The target is the head decoration protein of Lysinibacillus. The site on it consists mostly of loops, which present hydrophobic side chains, exposed backbone and several aspartates.

Target sequence: MKLNEQVGSYEPNNLVYDTAFPIQAGSAKLKGGQGLLLQGTIIGKNSEGEYLVASSTATTPIIADVILADDVDTGSEPGKSVFAETYISGSFNSDALLTDGTDKVSVHYDVLRTKGIYLKASI

Starting minibinder, 63 residues: SEEDRIYEEQLAFLDELLEQAGLSEERRRRLRRMGVDAIRRALRAGVRDLESIERALRMIVGQ

This is the structural model for those sequences.
Amino acid sequence: MKLNEQVGSYEPNNLVYDTAFPIQAGSAKLKGGQGLLLQGTIIGKNSEGEYLVASSTATTPIIADVILADDVDTGSEPGKSVFAETYISGSFNSDALLTDGTDKVSVHYDVLRTKGIYLKASI
Amino acid sequence: SEEDRIYEEQLAFLDELLEQAGLSEERRRRLRRMGVDAIRRALRAGVRDLESIERALRMIVGQ
Repeated sequence: MKLNEQVGSYEPNNLVYDTAFPIQAGSAKLKGGQGLLLQGTIIGKNSEGEYLVASSTATTPIIADVILADDVDTGSEPGKSVFAETYISGSFNSDALLTDGTDKVSVHYDVLRTKGIYLKASI
Repeated sequence: SEEDRIYEEQLAFLDELLEQAGLSEERRRRLRRMGVDAIRRALRAGVRDLESIERALRMIVGQ
């Protein structure tokens, strides 16, 4: 029996809810200058194709798209973007996800579901 | 050491955030575990920018 996979997600935060729905990985270009972004952060693409923390309340909203699969230091310079692994589909524990610090995770539920990303609460 | 100092400063900051957030005891404990883990991971990765760590902690407590 295997409780968790060793692919940038592990047991301490219980990010992956289960594997009944297959996890698919992808890559995203994170915009530089966002500092440290943690595994499990909900991110979305801006008009330039670079990824930012998803936000419904930002001046220019960033629509949730994928889940950050690793901790990434994006530094302090906006022009020095960093490629990072993401989860583009799967079942995830909503308690382990991170937002912009203002949005509740539930704000992003419907849009993530349209992308094959299913949020579940721990029972 | 500088690492130990940053750890203690960031833990104190995390506890202040949790105190002001008005959380249930269960949620407070869970978010504290997440925050402590985040501080340790940041330090192991060589992150020493206090503002960067503090922002990550705000994102954790605000979820």

All structures and changes in binding described here are computed predictions, not measurements.

At the start, binder helix 2 places R30 against target D95, A38 against target L38, and R41 in a salt bridge with target D71. From helix 3, binder S52 and R55 hydrogen-bond to the backbone of target L36 and Q34, respectively. Binder A56 and I60 rest on target L38, with I60 also reaching target L98, and binder M59 lies against target V53. Each candidate edits the binder that is the running best at the time.

What does R30->F + D37->S do to the starting design? It ranks far worse. Binder R30 had hydrogen-bonded to the backbone of target D95, which a phenylalanine side chain cannot do, while binder D37 had no stable partner. The candidate cannot be placed reliably on the target, so its contacts are unknown and neither edit can be blamed alone.

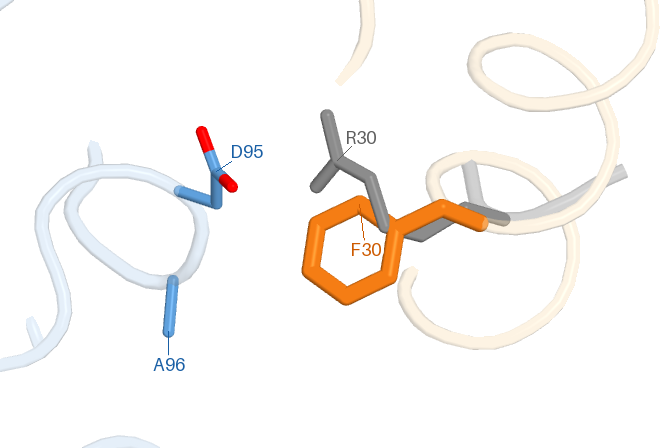
R30->F near target D95 and A96, with the old side chain gray, the new one orange and target residues blue. Here and below, any dashes link polar atoms that lie close in one sampled model; only those that persist from model to model count as bonds in the text.

How does R55->Q, in helix 3, fare? The edit is predicted to be deleterious. Glutamine keeps the hydrogen bond to the backbone of target Q34, but binder S52 loses its bond to target L36. Arginine may help hold this stretch of helix in register with the target loop.

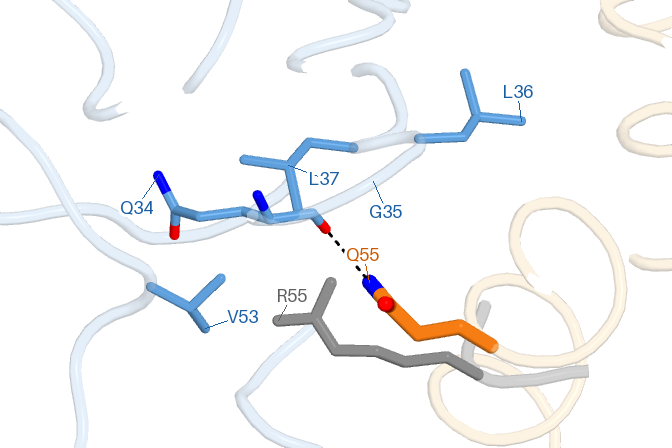
R55->Q beside target Q34, G35, L36, L37 and V53.

What about E51->A, in the same helix? This candidate ranks better and becomes the running best. Neither side chain touches the target consistently, so contacts do not explain the gain. Removing a negative charge near an aspartate-rich site is one possible reason.

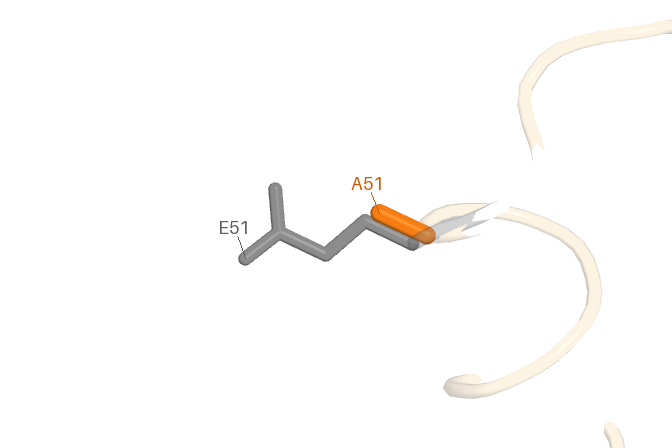
E51->A, with no target residue near enough to draw.

Can position 55 take a small polar residue, as in R55->S? The candidate ranks far worse. Serine only grazes target Q34, where arginine made a backbone hydrogen bond, and the bond from binder S52 to target L36 also disappears. Losing both bonds may be why serine costs more than glutamine.

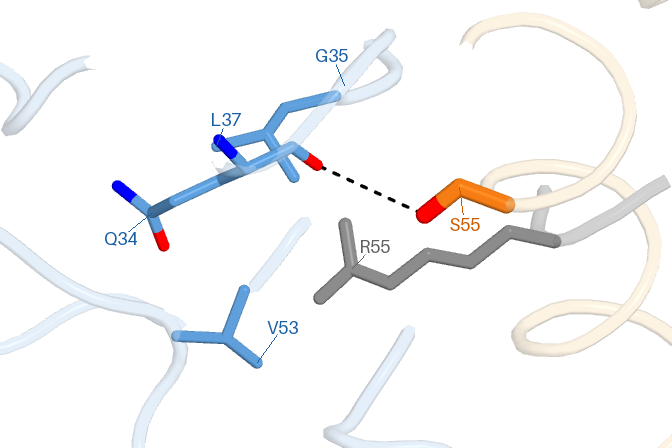
R55->S with target Q34, G35, L37 and V53.

What follows from A45->M, in helix 2? It is predicted to be strongly beneficial and joins E51->A in the running best. Alanine had no lasting contact, whereas methionine lies against target L36, D71 and V72. Its long, flexible, nonpolar side chain appears to cover a partly hydrophobic patch beyond alanine's reach.

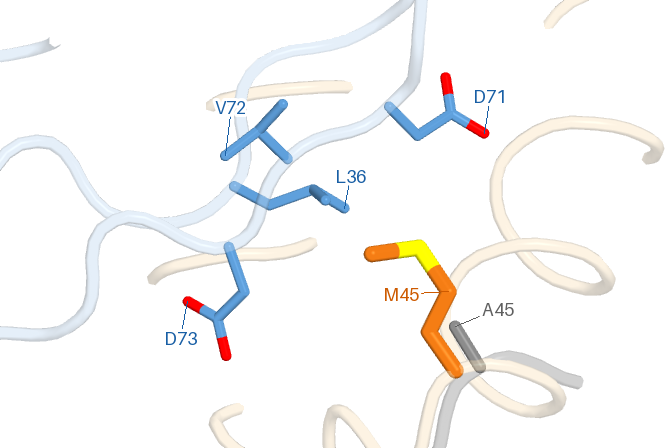
A45->M with target L36, D71, V72 and D73.

How does M34->F + M59->L compare? The pair ranks far worse. In helix 2, binder M34 only brushed target D95 and L98, and phenylalanine settles against target A96 and L98. In helix 3, leucine gives up methionine's contact with target V53 and merely skims target residues 98 to 101. That loss may outweigh the new packing, though this candidate cannot separate the edits.

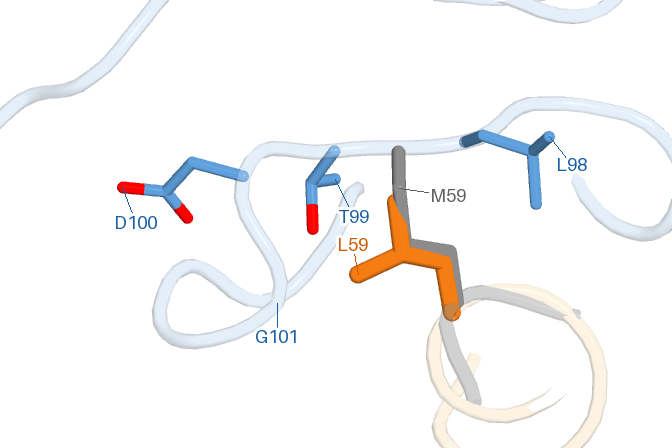
M59->L near target L98, T99, D100 and G101, with the old binder laid onto the new pose.

What happens with R30->Y? The predicted effect is neutral, and the edit is not kept. Tyrosine preserves the packing and the backbone hydrogen bond at target D95, but not the salt bridge that R30 makes in the running best. Binder R27 now pairs with D95, which may compensate.

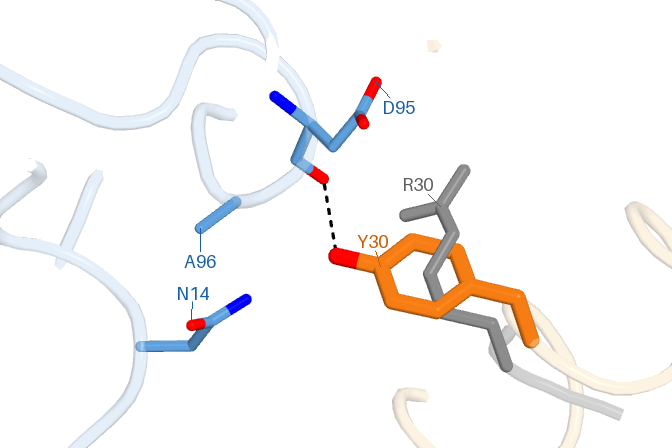
R30->Y beside target N14, D95 and A96.

Where does A42->L + Q63->Y rank? Far worse than the running best. In helix 2, alanine's light touch on target L36 becomes leucine packing against target L36, L38 and D71. At the binder's end, tyrosine loses glutamine's faint contacts. The binder also shifts, parting its A38, M45 and V47 from target L38, L36 and D73, respectively. Leucine may act as a wedge in an already fitted surface, but its effect is not isolated.

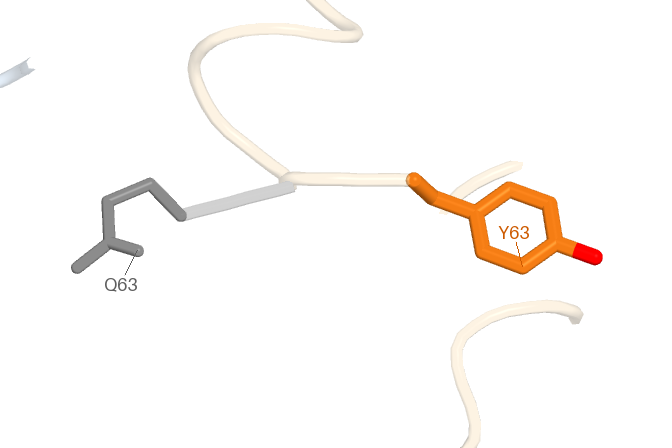
Q63->Y, with the old binder laid onto the new pose and no target residue close enough to draw.

What does M59->L do by itself? It is predicted to be strongly deleterious. The side chain leaves target V53 for target D100, and binder R30 loses its salt bridge to target D95. Leucine is hydrophobic too, but shorter and branched, so methionine's reach and shape probably matter. This edit alone could account for the result with M34->F + M59->L.

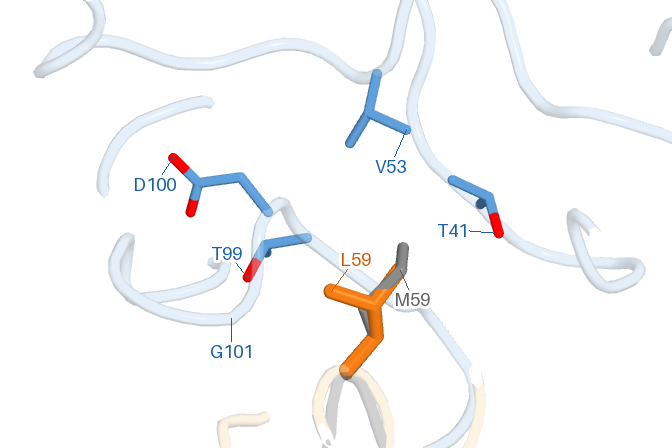
M59->L among target T41, V53, T99, D100 and G101.

Does E16->R + Q20->E, in helix 1, change the ranking? The candidate ranks about the same and is set aside. Neither position engages the target steadily before or after, which fits a surface that tolerates a different charge pattern.

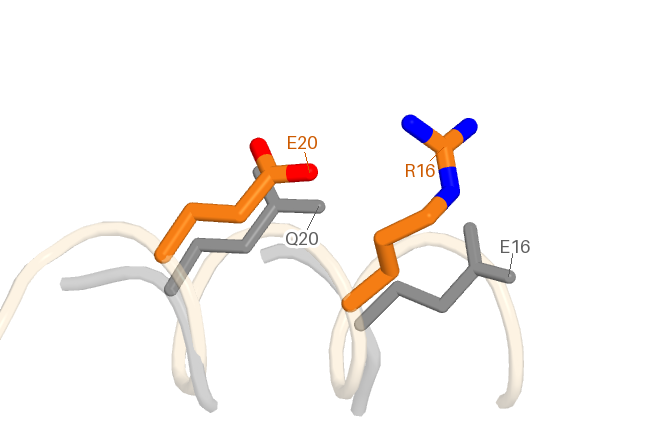
E16->R + Q20->E, with no target residue within drawing range.

And the charge reversal E25->R, in helix 2? It is predicted to be neutral, leaving the running best unchanged. Neither glutamate nor arginine finds a regular partner on the target, so simply making the binder more positive does not seem to help.

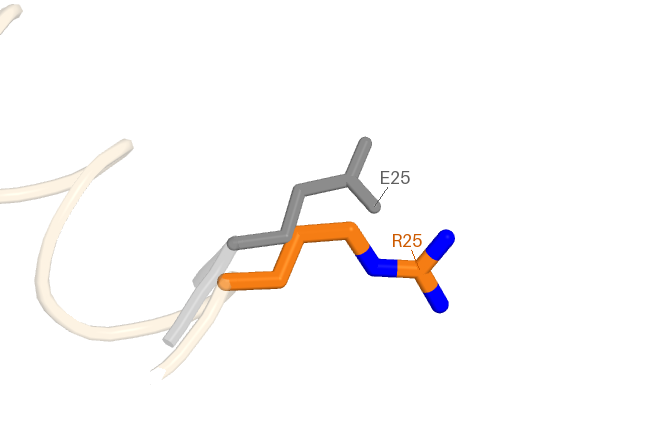
E25->R, with no target residue close enough to show.

What comes of R41->N + M45->K? Together these helix 2 edits rank far worse. Asparagine offers target D71 a hydrogen bond in place of arginine's salt bridge and packing. Lysine pairs with target D70 and still touches D71, but abandons target L36 and V72. The salt bridge from binder R30 to target D95 also goes. A new charge pair apparently cannot repay these combined losses.

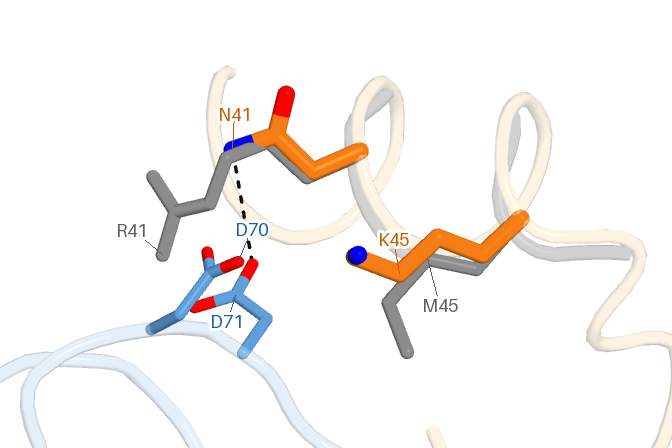
R41->N + M45->K near target D70 and D71, with the old binder laid onto the new pose.

How does the binder respond to A42->R + V47->L? The prediction is strongly deleterious. Binder A42 had lightly touched target L36, and V47, in the loop after helix 2, had rested on target D73. No dependable arrangement of the complex emerges for this candidate. Crowding at position 42 would fit both this result and the one with leucine there, though each involves a second edit.

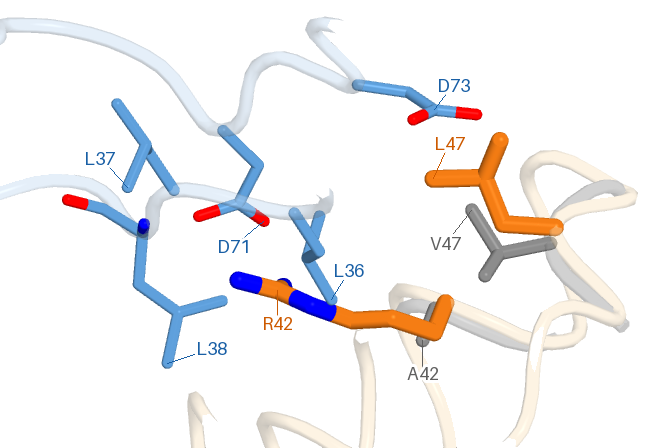
A42->R + V47->L laid onto the earlier design's pose, with target L36, L37, L38, D71 and D73.

What is the effect of M45->E + R55->V? This candidate ranks worse. Glutamate keeps none of methionine's contacts, plausibly because it is ill suited to a hydrophobic and acidic patch. Valine leans on target G35 instead of bonding to target Q34. Binder S52 trades its original bond for a backbone-to-backbone one with target L36, a hydrogen bond to target D73 and contact with G35, which may soften the loss. Binder R30 loses its packing and salt bridge with target D95.

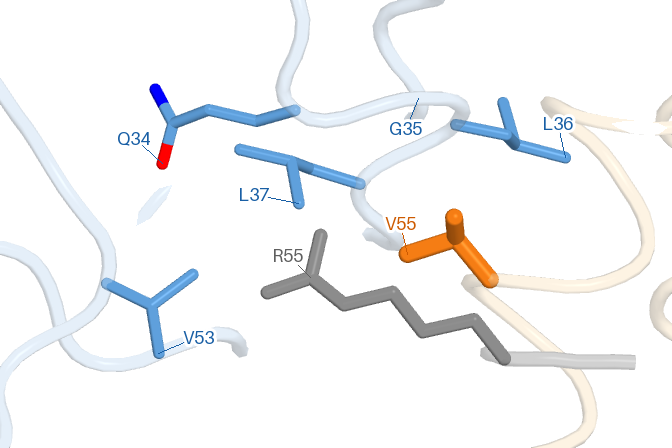
R55->V with target Q34, G35, L36, L37 and V53.

Does adding a methyl group with G62->A matter? It ranks about level with the running best and is not carried forward. At the end of helix 3, alanine sits against target G101, which glycine scarcely reached, while binder R30 loses its salt bridge to target D95. The two changes may cancel, or both may be minor.

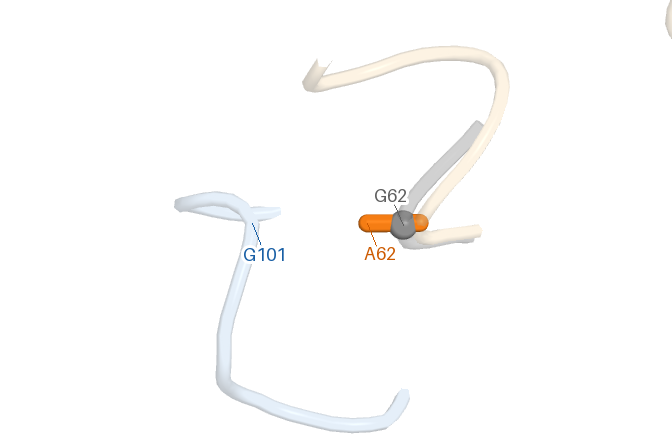
G62->A next to target G101.

How does L17->A + M34->W turn out? The pair is predicted to be beneficial, and both edits enter the running best. Position 17, in helix 1, has no regular target contact either way. Tryptophan replaces methionine's glancing contacts with packing against target N13, A96 and L98. Binder Q63 gains a hydrogen bond to the backbone of target S94 and contact with target D95, although binder R30 loses its salt bridge. The broad aromatic ring is a plausible source of the gain, but neither edit is tested alone.

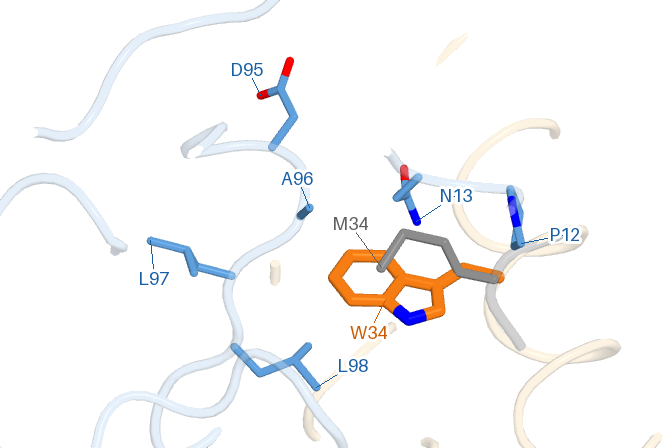
M34->W with target P12, N13, D95, A96, L97 and L98.

The best design overall carries L17->A + M34->W + A45->M + E51->A. It ranks far better than the start, and its interface is predicted with confidence.

Final sequence: SEEDRIYEEQLAFLDEALEQAGLSEERRRRLRRWGVDAIRRALRMGVRDLASIERALRMIVGQ

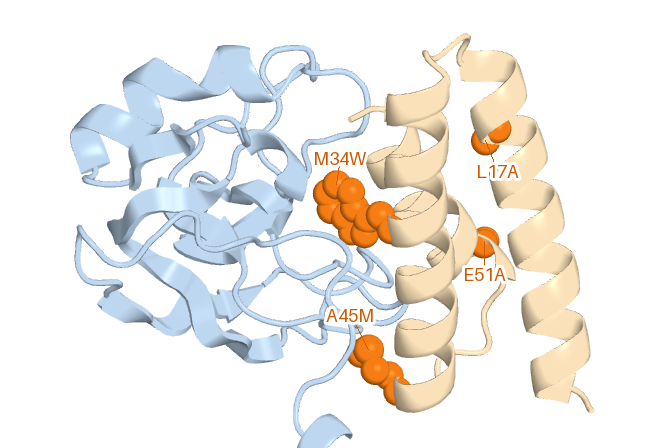
The final complex, with the target pale blue, the binder pale orange and side chains that differ from the start as orange spheres.

The predictions favor a binder that covers this target's hydrophobic patches with side chains of the right reach. The clearest cases are methionine at binder position 45, against target L36, D71 and V72, and methionine at 59, against target V53. Tryptophan at 34 appears to suit target N13, A96 and L98, with the caveat that it arrives alongside L17->A. Binder A38, A56 and I60 gather around target L38, though no edit probes them.

Around that packing, the favored design keeps polar anchors: binder R55 and S52 on the backbone of target Q34 and L36, binder R41 paired with target D71, and a hydrogen-bonding residue at 30, arginine or tyrosine, on the backbone of target D95. The salt bridge from R30 appears dispensable, and alanine is preferred to glutamate at binder position 51. The predictions argue against shortening binder R55 or putting leucine at 59 and, from paired edits only, against charge at 45 or bulk at 42. The charge changes tried at 16, 20 and 25 make little predicted difference.